# Mutations in a minibinder designed against PqqD

The site on PqqD, the pyrroloquinoline quinone biosynthesis peptide chaperone of an unclassified Caballeronia, poses a mixed chemical problem. Its loops present proline, leucine and aromatic side chains among several arginines, so a binder faces nonpolar surface and positive charge side by side. All structures and binding effects described here are predicted by computer, and none is measured in a laboratory.

Target sequence: MNIPMARARPRLRAPFRIEWDAYRRTVAIVHPLGRAELNRSAGEILSLCDGTRALDDIIDALEARFHATGLAADVSRFIDEARSRGWLD

Starting binder sequence: MSEEELSRRIAEELRRLLERIPELKRRVEEAERRAGPEKRPLIEEVKRRLDEAERYSRAARRSPELRRQLAATGLTIPGVRREFDELVERIEE

Predicted complex (target, then binder):
Amino acid sequence: MNIPMARARPRLRAPFRIEWDAYRRTVAIVHPLGRAELNRSAGEILSLCDGTRALDDIIDALEARFHATGLAADVSRFIDEARSRGWLD
Amino acid sequence: MSEEELSRRIAEELRRLLERIPELKRRVEEAERRAGPEKRPLIEEVKRRLDEAERYSRAARRSPELRRQLAATGLTIPGVRREFDELVERIEE
């Protein structure tokens, strides 16, 4: 039995990193050549993309943290977009 | 535009950015000598970002894979140059 690629554990690709500024209440994805501000949801999702969590685990963690349900479609779509941008492995 | 043509264009843009970075660094050093303590955090941030950009740009010139990754980011090298120019101008004021 093979693990489908859809169950891969998303990992932020070097050299990208996520920077949180608690004082200014901002978050950005940072590249050596520049940075782009993220909305808070995007920052939360990408901060969980450290290669240790399958997509379902990321969704479960976010739903638990924010006391929410039904995040699967939005999180999956964002992950797909982030991969297409070259942000994730 | 073919993938190879885009890669060569990005490599050439990175070369031009690398040619500009030493001048930006000289301007930062001069601004540092004149700056009051209130600008110190911005100056240190700009120094760090210029060093990081220089290291990355050298690596990306040697790596088609890094250039493909960069092409997917929405960053443009002309935009990067403009942002650095603006940061340096801010510390010079």
């Amino acid at each position: 039995m093979n693990i489908p690629m859809a169950r891969a554990r998303p990992r932020l690709r070097a050299p990208f990193r996520i920077e949180w500024d608690a004082y200014r209440r901002t978050v950005a994805i940072v590249h050596p050549l520049g940075r782009a501000e993220l909305n808070r949801s995007a920052g939360e999702i990408l901060s969980l993309c450290d290669g240790t969590r399958a997509l379902d685990d990321i969704i479960d963690a976010l739903e638990a943290r924010f006391h929410a349900t039904g995040l699967a479609a939005d999180v999956s779509r964002f992950i797909d977009e982030a991969r297409s941008r070259g942000w994730l492995d | 535009m073919s993938e190879e043509e885009l890669s060569r264009r990005i490599a050439e843009e990175l070369r031009r950015l690398l040619e500009r970075i030493p001048e930006l660094k000289r301007r930062v050093e001069e601004a540092e000598r004149r700056a009051g303590p209130e600008k110190r955090p911005l100056i240190e941030e700009v120094k760090r970002r210029l060093d990081e950009a220089e290291r990355y740009s050298r690596a990306a010139r040697r790596s088609p894979e890094l250039r493909r990754q960069l092409a997917a980011t929405g960053l443009t090298i002309p935009g990067v140059r403009r942002e650095f120019d603006e940061l340096v101008e801010r510390i010079e004021e």

The binder is a helical protein of 93 residues. On helix 2, its Tyr56 lies against target Pro15, His31, Pro32 and Leu33, while its Glu45 and Glu52 form salt bridges with target Arg35 and Arg17, respectively. Helix 3, the following loop and helix 4 add further contacts. Each mutant is made from, and compared with, the running best, initially this design. Residues belong to the binder unless assigned to the target.

1. Ala53Leu + Leu75Val is a far poorer predicted binder. Ala53 on helix 2 grazes target Pro32 and Leu33, and Leu75 in the loop rests on target His31. The mutant has no reliable placement. A larger residue at 53 may crowd the interface, or the shorter valine may fall short of the histidine.

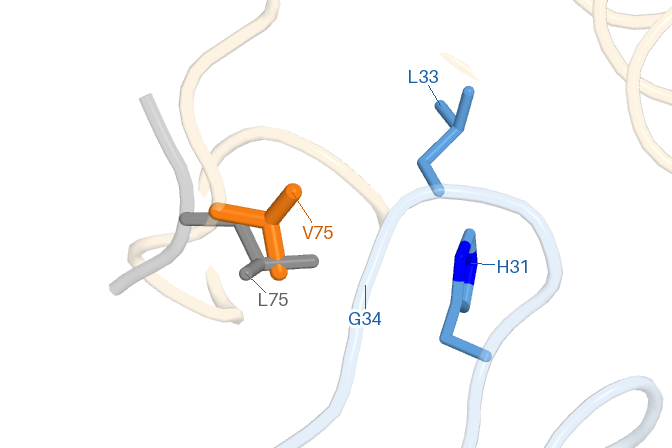
Leu75Val, with the old side chain in gray, the new one in orange, and target His31, Leu33 and Gly34 in blue. The close-ups each come from a single predicted structure, whose polar contacts are dashed; the text goes by what most predictions agree on, which may be fewer bonds.

2. Arg48Met + Arg49Tyr + Tyr56Lys is much less likely to bind, by the model. These helix 2 mutations remove a positive charge near target Arg17 and another that skims target Arg35, but also exchange the broadly packed ring of Tyr56 for a flexible, charged chain. No dependable complex emerges, so lost packing may outweigh any relief of repulsion.

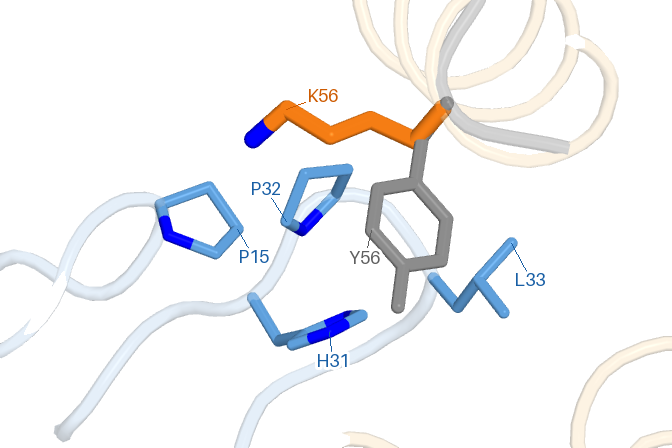
Tyr56Lys, overlaid on the earlier pose, with target Pro15, His31, Pro32 and Leu33.

3. Arg49Gln + Glu52His + Gln69Glu gives a much poorer predicted binder. In the running best, Glu52 pairs with target Arg17 and touches target Pro32, while Gln69 on helix 3 lies against target Arg13. Histidine cannot supply the negative charge at 52, but the mutant's position is too uncertain to single out a cause.

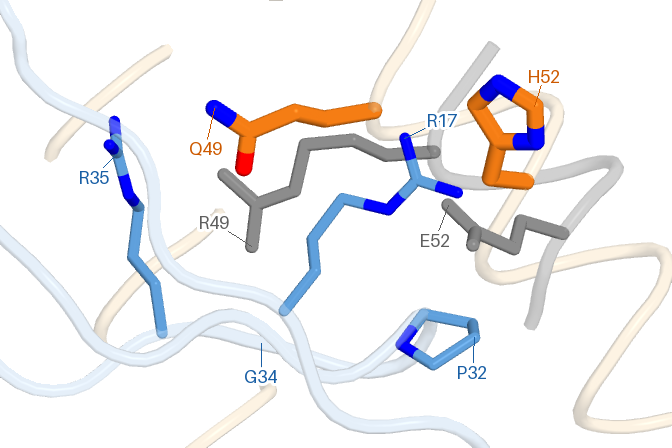
Arg49Gln + Glu52His near target Arg17, Pro32, Gly34 and Arg35.

4. With Tyr56Ile + Ala72Glu, the design is less likely to bind, by the model. Isoleucine keeps target Pro32 and Leu33 but loses target Pro15 and His31, and Glu72 only brushes target Arg85, against which alanine packs. The binder shifts, gaining a hydrogen bond between Thr73 and target Trp87 but bringing Arg49 near target Arg17. The smaller footprint at 56 plausibly contributes to the decline.

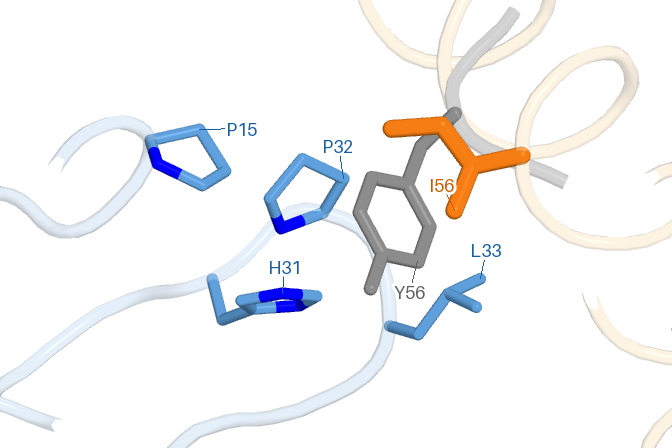
Tyr56Ile beside target Pro15, His31, Pro32 and Leu33.

5. Ala53Leu + Leu75Met + Val80Ile is a far poorer predicted binder. The original side chains meet target His31, Pro32 and Leu33, with Val80 reaching that leucine from helix 4. All the replacements are nonpolar, yet the model cannot place the mutant with confidence, which suggests that shape matters here as well as hydrophobicity.

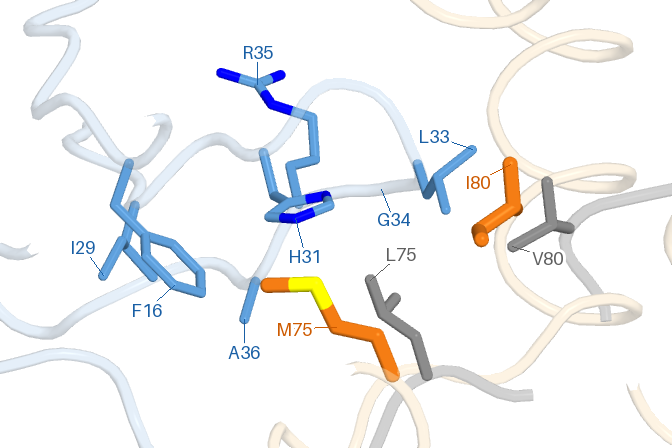
Leu75Met + Val80Ile among target residues including Phe16, His31 and Leu33.

6. Leu17Val + Ala72Asp is about as likely to bind as the running best, by the model, and is not kept. Position 17 on helix 1 loses a marginal contact with target Leu33, Asp72 only skims target Arg13, Arg85 and Gly86, and Glu52 stops packing against target Pro32. The contact between Ala72 and target Arg85 appears dispensable.

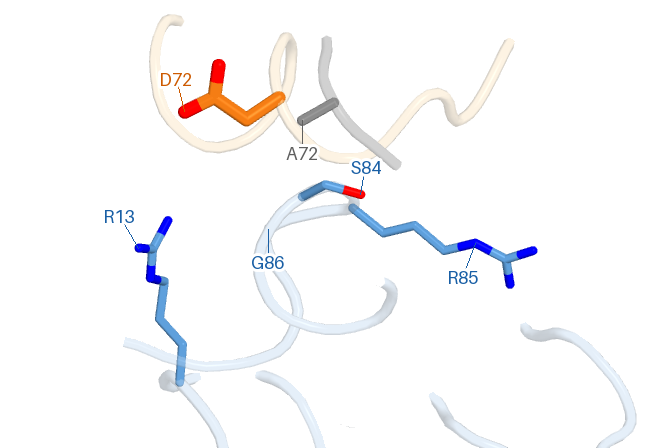
Ala72Asp near target Arg13, Ser84, Arg85 and Gly86.

7. Tyr56His + Leu75Phe + Phe84Ile makes binding far less likely, by the model. Tyr56 and Leu75 both lean on target His31, whereas Phe84 scarcely reaches target Leu33. A smaller, more polar ring at 56 and a bulkier residue at 75 could spoil the fit around that histidine, although there is no trustworthy structure to confirm it.

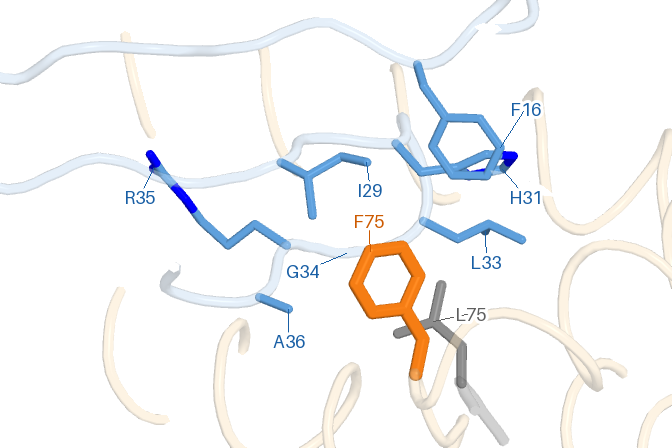
Leu75Phe among target residues including Phe16, His31 and Leu33.

8. Arg49Ser + Ala53Asp + Ala72Gly yields a much poorer predicted binder, with no well-defined complex. Aspartate puts a charge where Ala53 borders nonpolar target Pro32 and Leu33, which is probably costly. Glycine also removes the methyl group that meets target Arg85 and may loosen helix 3.

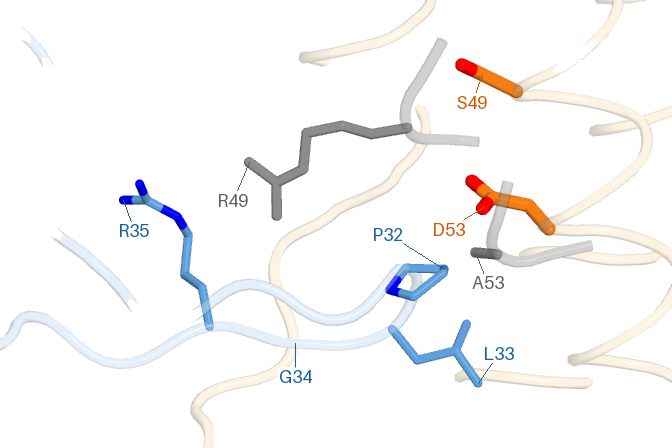
Arg49Ser + Ala53Asp beside target Pro32, Leu33, Gly34 and Arg35.

9. The Leu14Tyr + Glu52Tyr + Phe84Leu mutant is far less likely to bind, by the model. Tyrosine cannot reproduce the salt bridge from Glu52 to target Arg17. Leu14 and Phe84 make only glancing contact with target Leu33, so their replacements might act through the binder's own packing. The mutant's orientation is unresolved.

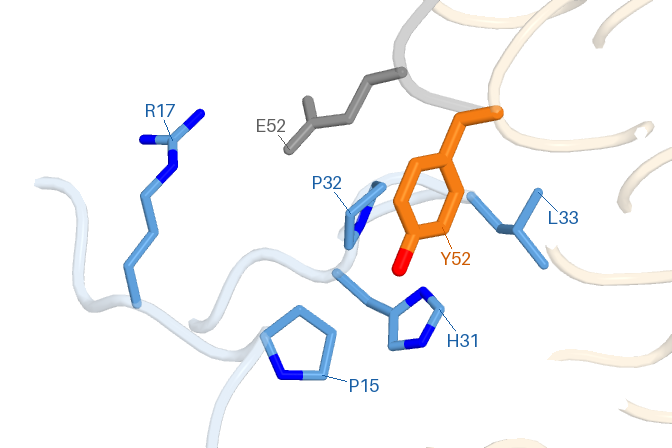
Glu52Tyr near target residues including Arg17 and Pro32.

10. Glu52Trp + Tyr56His + Leu70Asn is a far poorer predicted binder. Together the original residues cover target Pro32 and Leu33, with Leu70 contributing from helix 3. No convincing arrangement survives, perhaps because histidine and asparagine offer this patch less nonpolar surface while tryptophan adds bulk nearby.

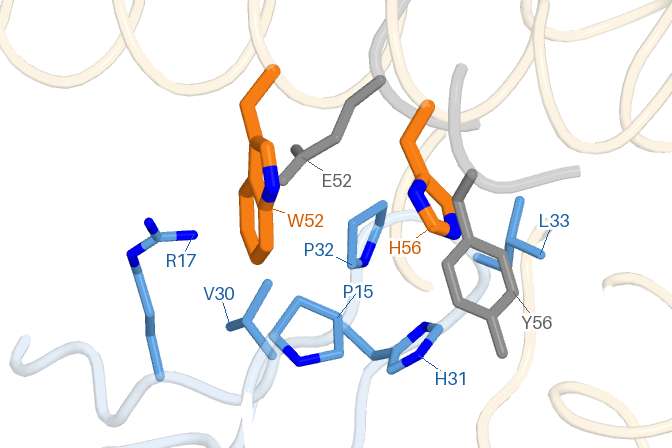
Glu52Trp + Tyr56His with target residues including Pro15, Arg17, Pro32 and Leu33.

11. Arg20Val + Ala72Lys + Thr73Ser is a better predicted binder and becomes the running best. Position 20 has no persistent target contact before or after, and Ser73 rests on target Phe16 as threonine does. Lys72 lies against target Arg13 instead of target Arg85, despite the like charges, and Glu52 loses its salt bridge. These contacts do not explain the gain.

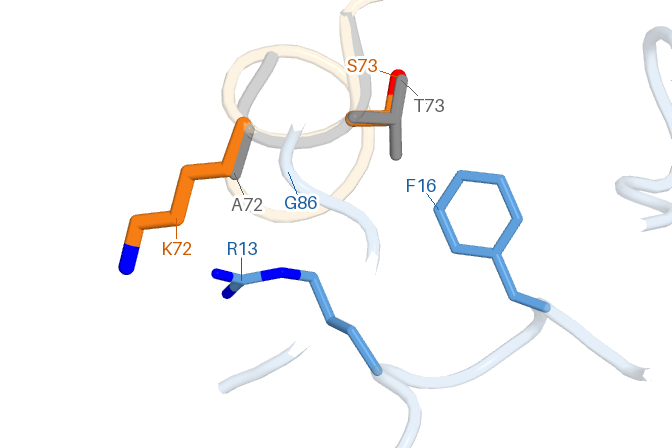
Ala72Lys + Thr73Ser with target Arg13, Phe16 and Gly86, the old binder overlaid on the new pose.

12. Leu70Trp + Val80Ile + Glu93Gly leaves the modelled likelihood of binding essentially unchanged and is not carried forward. Trp70 reaches target His31 as well as target Leu33, Ile80 stays on that leucine, and position 93 remains out of steady contact. The binder shifts, adding packing through Leu14, Tyr56 and Lys72 but breaking the bridge between Glu45 and target Arg35. Gains and losses may cancel.

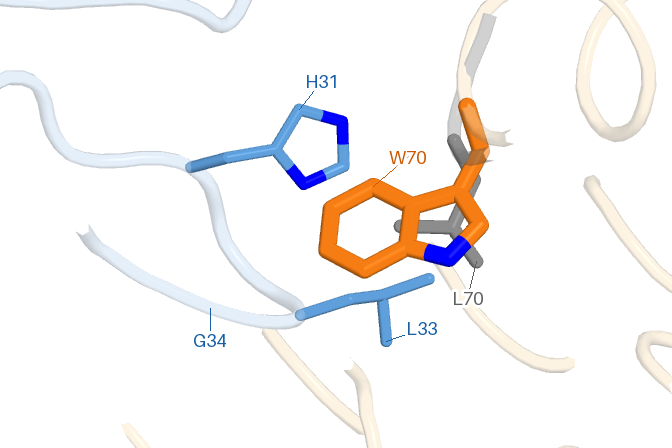
Leu70Trp with target His31, Leu33 and Gly34, the old binder overlaid on the new pose.

13. After Glu45Gln + Tyr56Arg + Leu75Arg, binding is much less likely, by the model. Glutamine removes the charge that pairs with target Arg35, and arginines replace the residues at 56 and 75 that pack against target His31. The mutant cannot be placed reliably, possibly because these charges are hard to bury beside an arginine-rich surface.

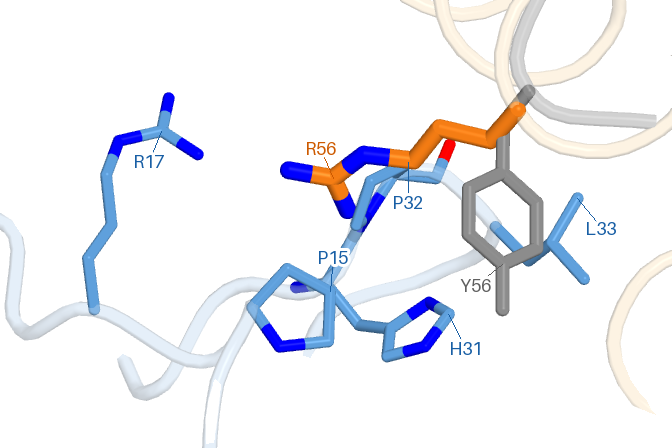
Tyr56Arg, overlaid on the earlier pose, with target Pro15, Arg17, His31, Pro32 and Leu33.

14. Arg8Glu + Gly74Pro + Leu75Pro gives a poorer predicted binder. Position 8 makes no lasting target contact, Pro74 loses a faint one with target Arg85, and position 75 moves from target His31 to target Leu33. Glu52 regains its salt bridge, but Glu45 loses its own and sits near like-charged target Glu19. Consecutive prolines may force the loop into a less suitable shape.

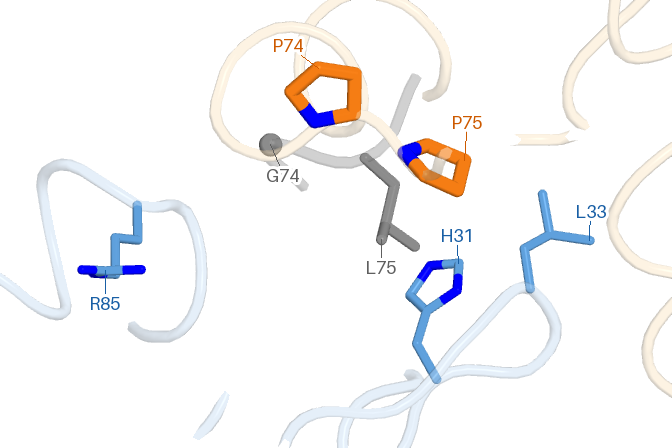
Gly74Pro + Leu75Pro near target His31, Leu33 and Arg85.

15. Glu45Gln + Glu52Lys + Gln69Trp is far less likely to bind, by the model, and gives no credible complex. The binder loses its charged partner for target Arg35, and the acid resting on target Pro32 becomes a base that may repel target Arg17. Tryptophan also adds bulk where Gln69 just reaches target Ala14 and Pro15.

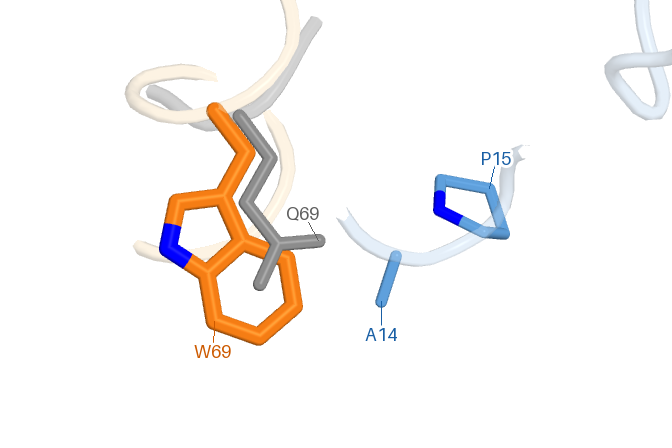
Gln69Trp, overlaid on the earlier pose, with target Ala14 and Pro15.

16. Glu45Gln + Lys72Glu + Ser73Leu is a comparable predicted binder, so the running best stands. Glu72 turns a like-charge approach to target Arg13 into a salt bridge, Leu73 touches target Gly86 as well as target Phe16, and Glu52 pairs again with target Arg17. Possibly offsetting this, position 45 loses its bridge to target Arg35, and Leu75 leaves target His31.

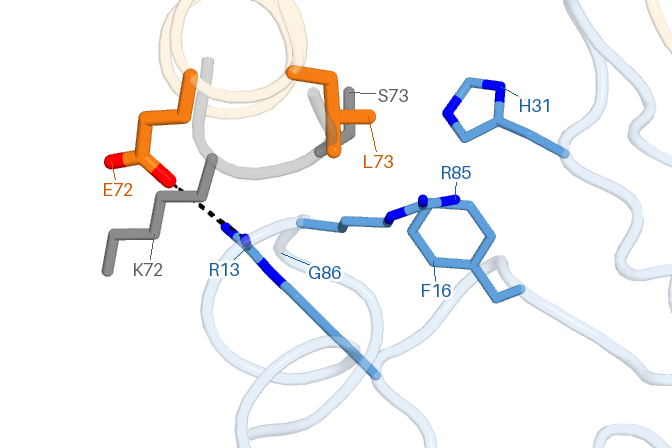
Lys72Glu + Ser73Leu with target Arg13, Phe16, His31, Arg85 and Gly86.

17. Ala53Ser + Ser73Gln produces a much poorer predicted binder. Serine adds a hydroxyl where alanine borders target Pro32 and Leu33, and glutamine puts a longer polar chain where Ser73 meets target Phe16. Either could suit its nonpolar neighbors badly, but the mutant's geometry is too uncertain to tell.

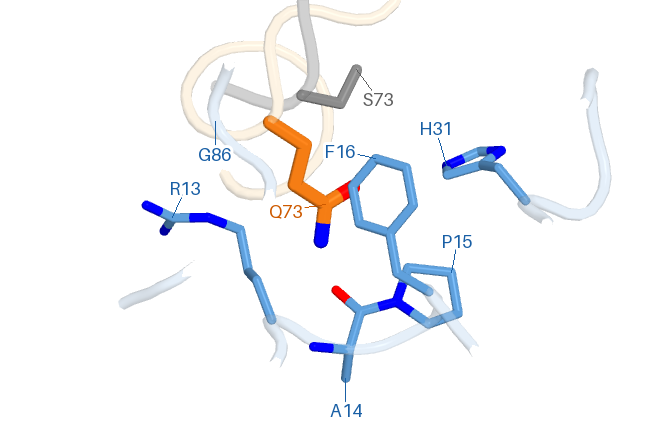
Ser73Gln, overlaid on the earlier pose, with target residues including Phe16 and Gly86.

18. Leu70Tyr + Ser73Thr is far more likely to bind, by the model, and becomes the running best. Tyr70 keeps the packing against target Leu33, hydrogen-bonds to that residue's backbone and also reaches target His31. The restored Thr73 stays on target Phe16 and adds a backbone hydrogen bond with target Trp87. Lys72 now meets target Arg85 and Leu75 meets target Gly34, although Glu45 loses its salt bridge. Packing reinforced by hydrogen bonds probably underlies the gain, but neither mutation is tested alone.

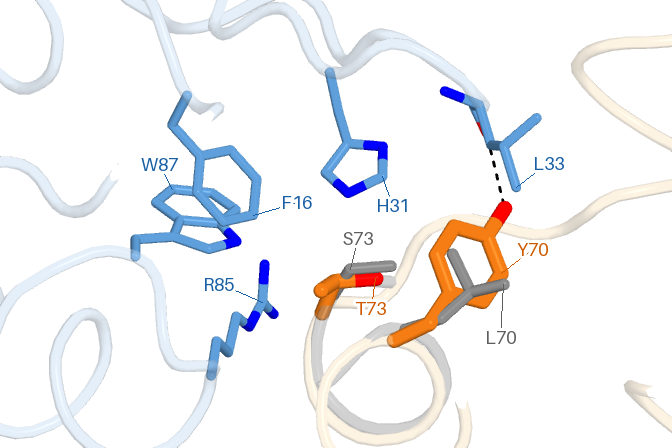
Leu70Tyr + Ser73Thr with target Phe16, His31, Leu33, Arg85 and Trp87, the old binder overlaid on the new pose.

Mutant 18 is the best design overall and a far better predicted binder than the start, with a confidently modelled interface. It carries Arg20Val + Leu70Tyr + Ala72Lys, position 73 having returned to threonine.

Final binder sequence: MSEEELSRRIAEELRRLLEVIPELKRRVEEAERRAGPEKRPLIEEVKRRLDEAERYSRAARRSPELRRQYAKTGLTIPGVRREFDELVERIEE

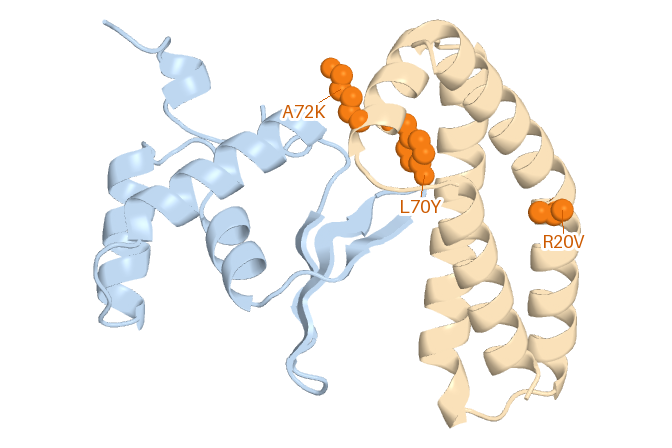
The final complex, with the target in pale blue, the binder in pale orange and side chains that differ from the start as orange spheres.

The predictions favor a binder that closely surrounds target His31, Pro32 and Leu33. Tyr56 spreads an aromatic ring across these residues and target Pro15, Tyr70 combines a ring with a hydrogen bond to the target backbone, and nonpolar Leu75 and Val80 extend the cover to target Gly34. Beside them, a compact threonine at 73 engages target Phe16 and Trp87, and position 53 appears best left as alanine.

Charge pairing looks more negotiable. Position 72 accepts either sign, and the final design does without both starting salt bridges, pairing Glu83 with target Arg35 instead and tolerating some like-charge neighbors. The predictions argue against putting charges on the nonpolar patch, stiffening the loop with prolines, or replacing Glu52, Ala53, Tyr56 or Leu75. Every mutant altered at one of those four positions is a poorer predicted binder, although each also carries other mutations.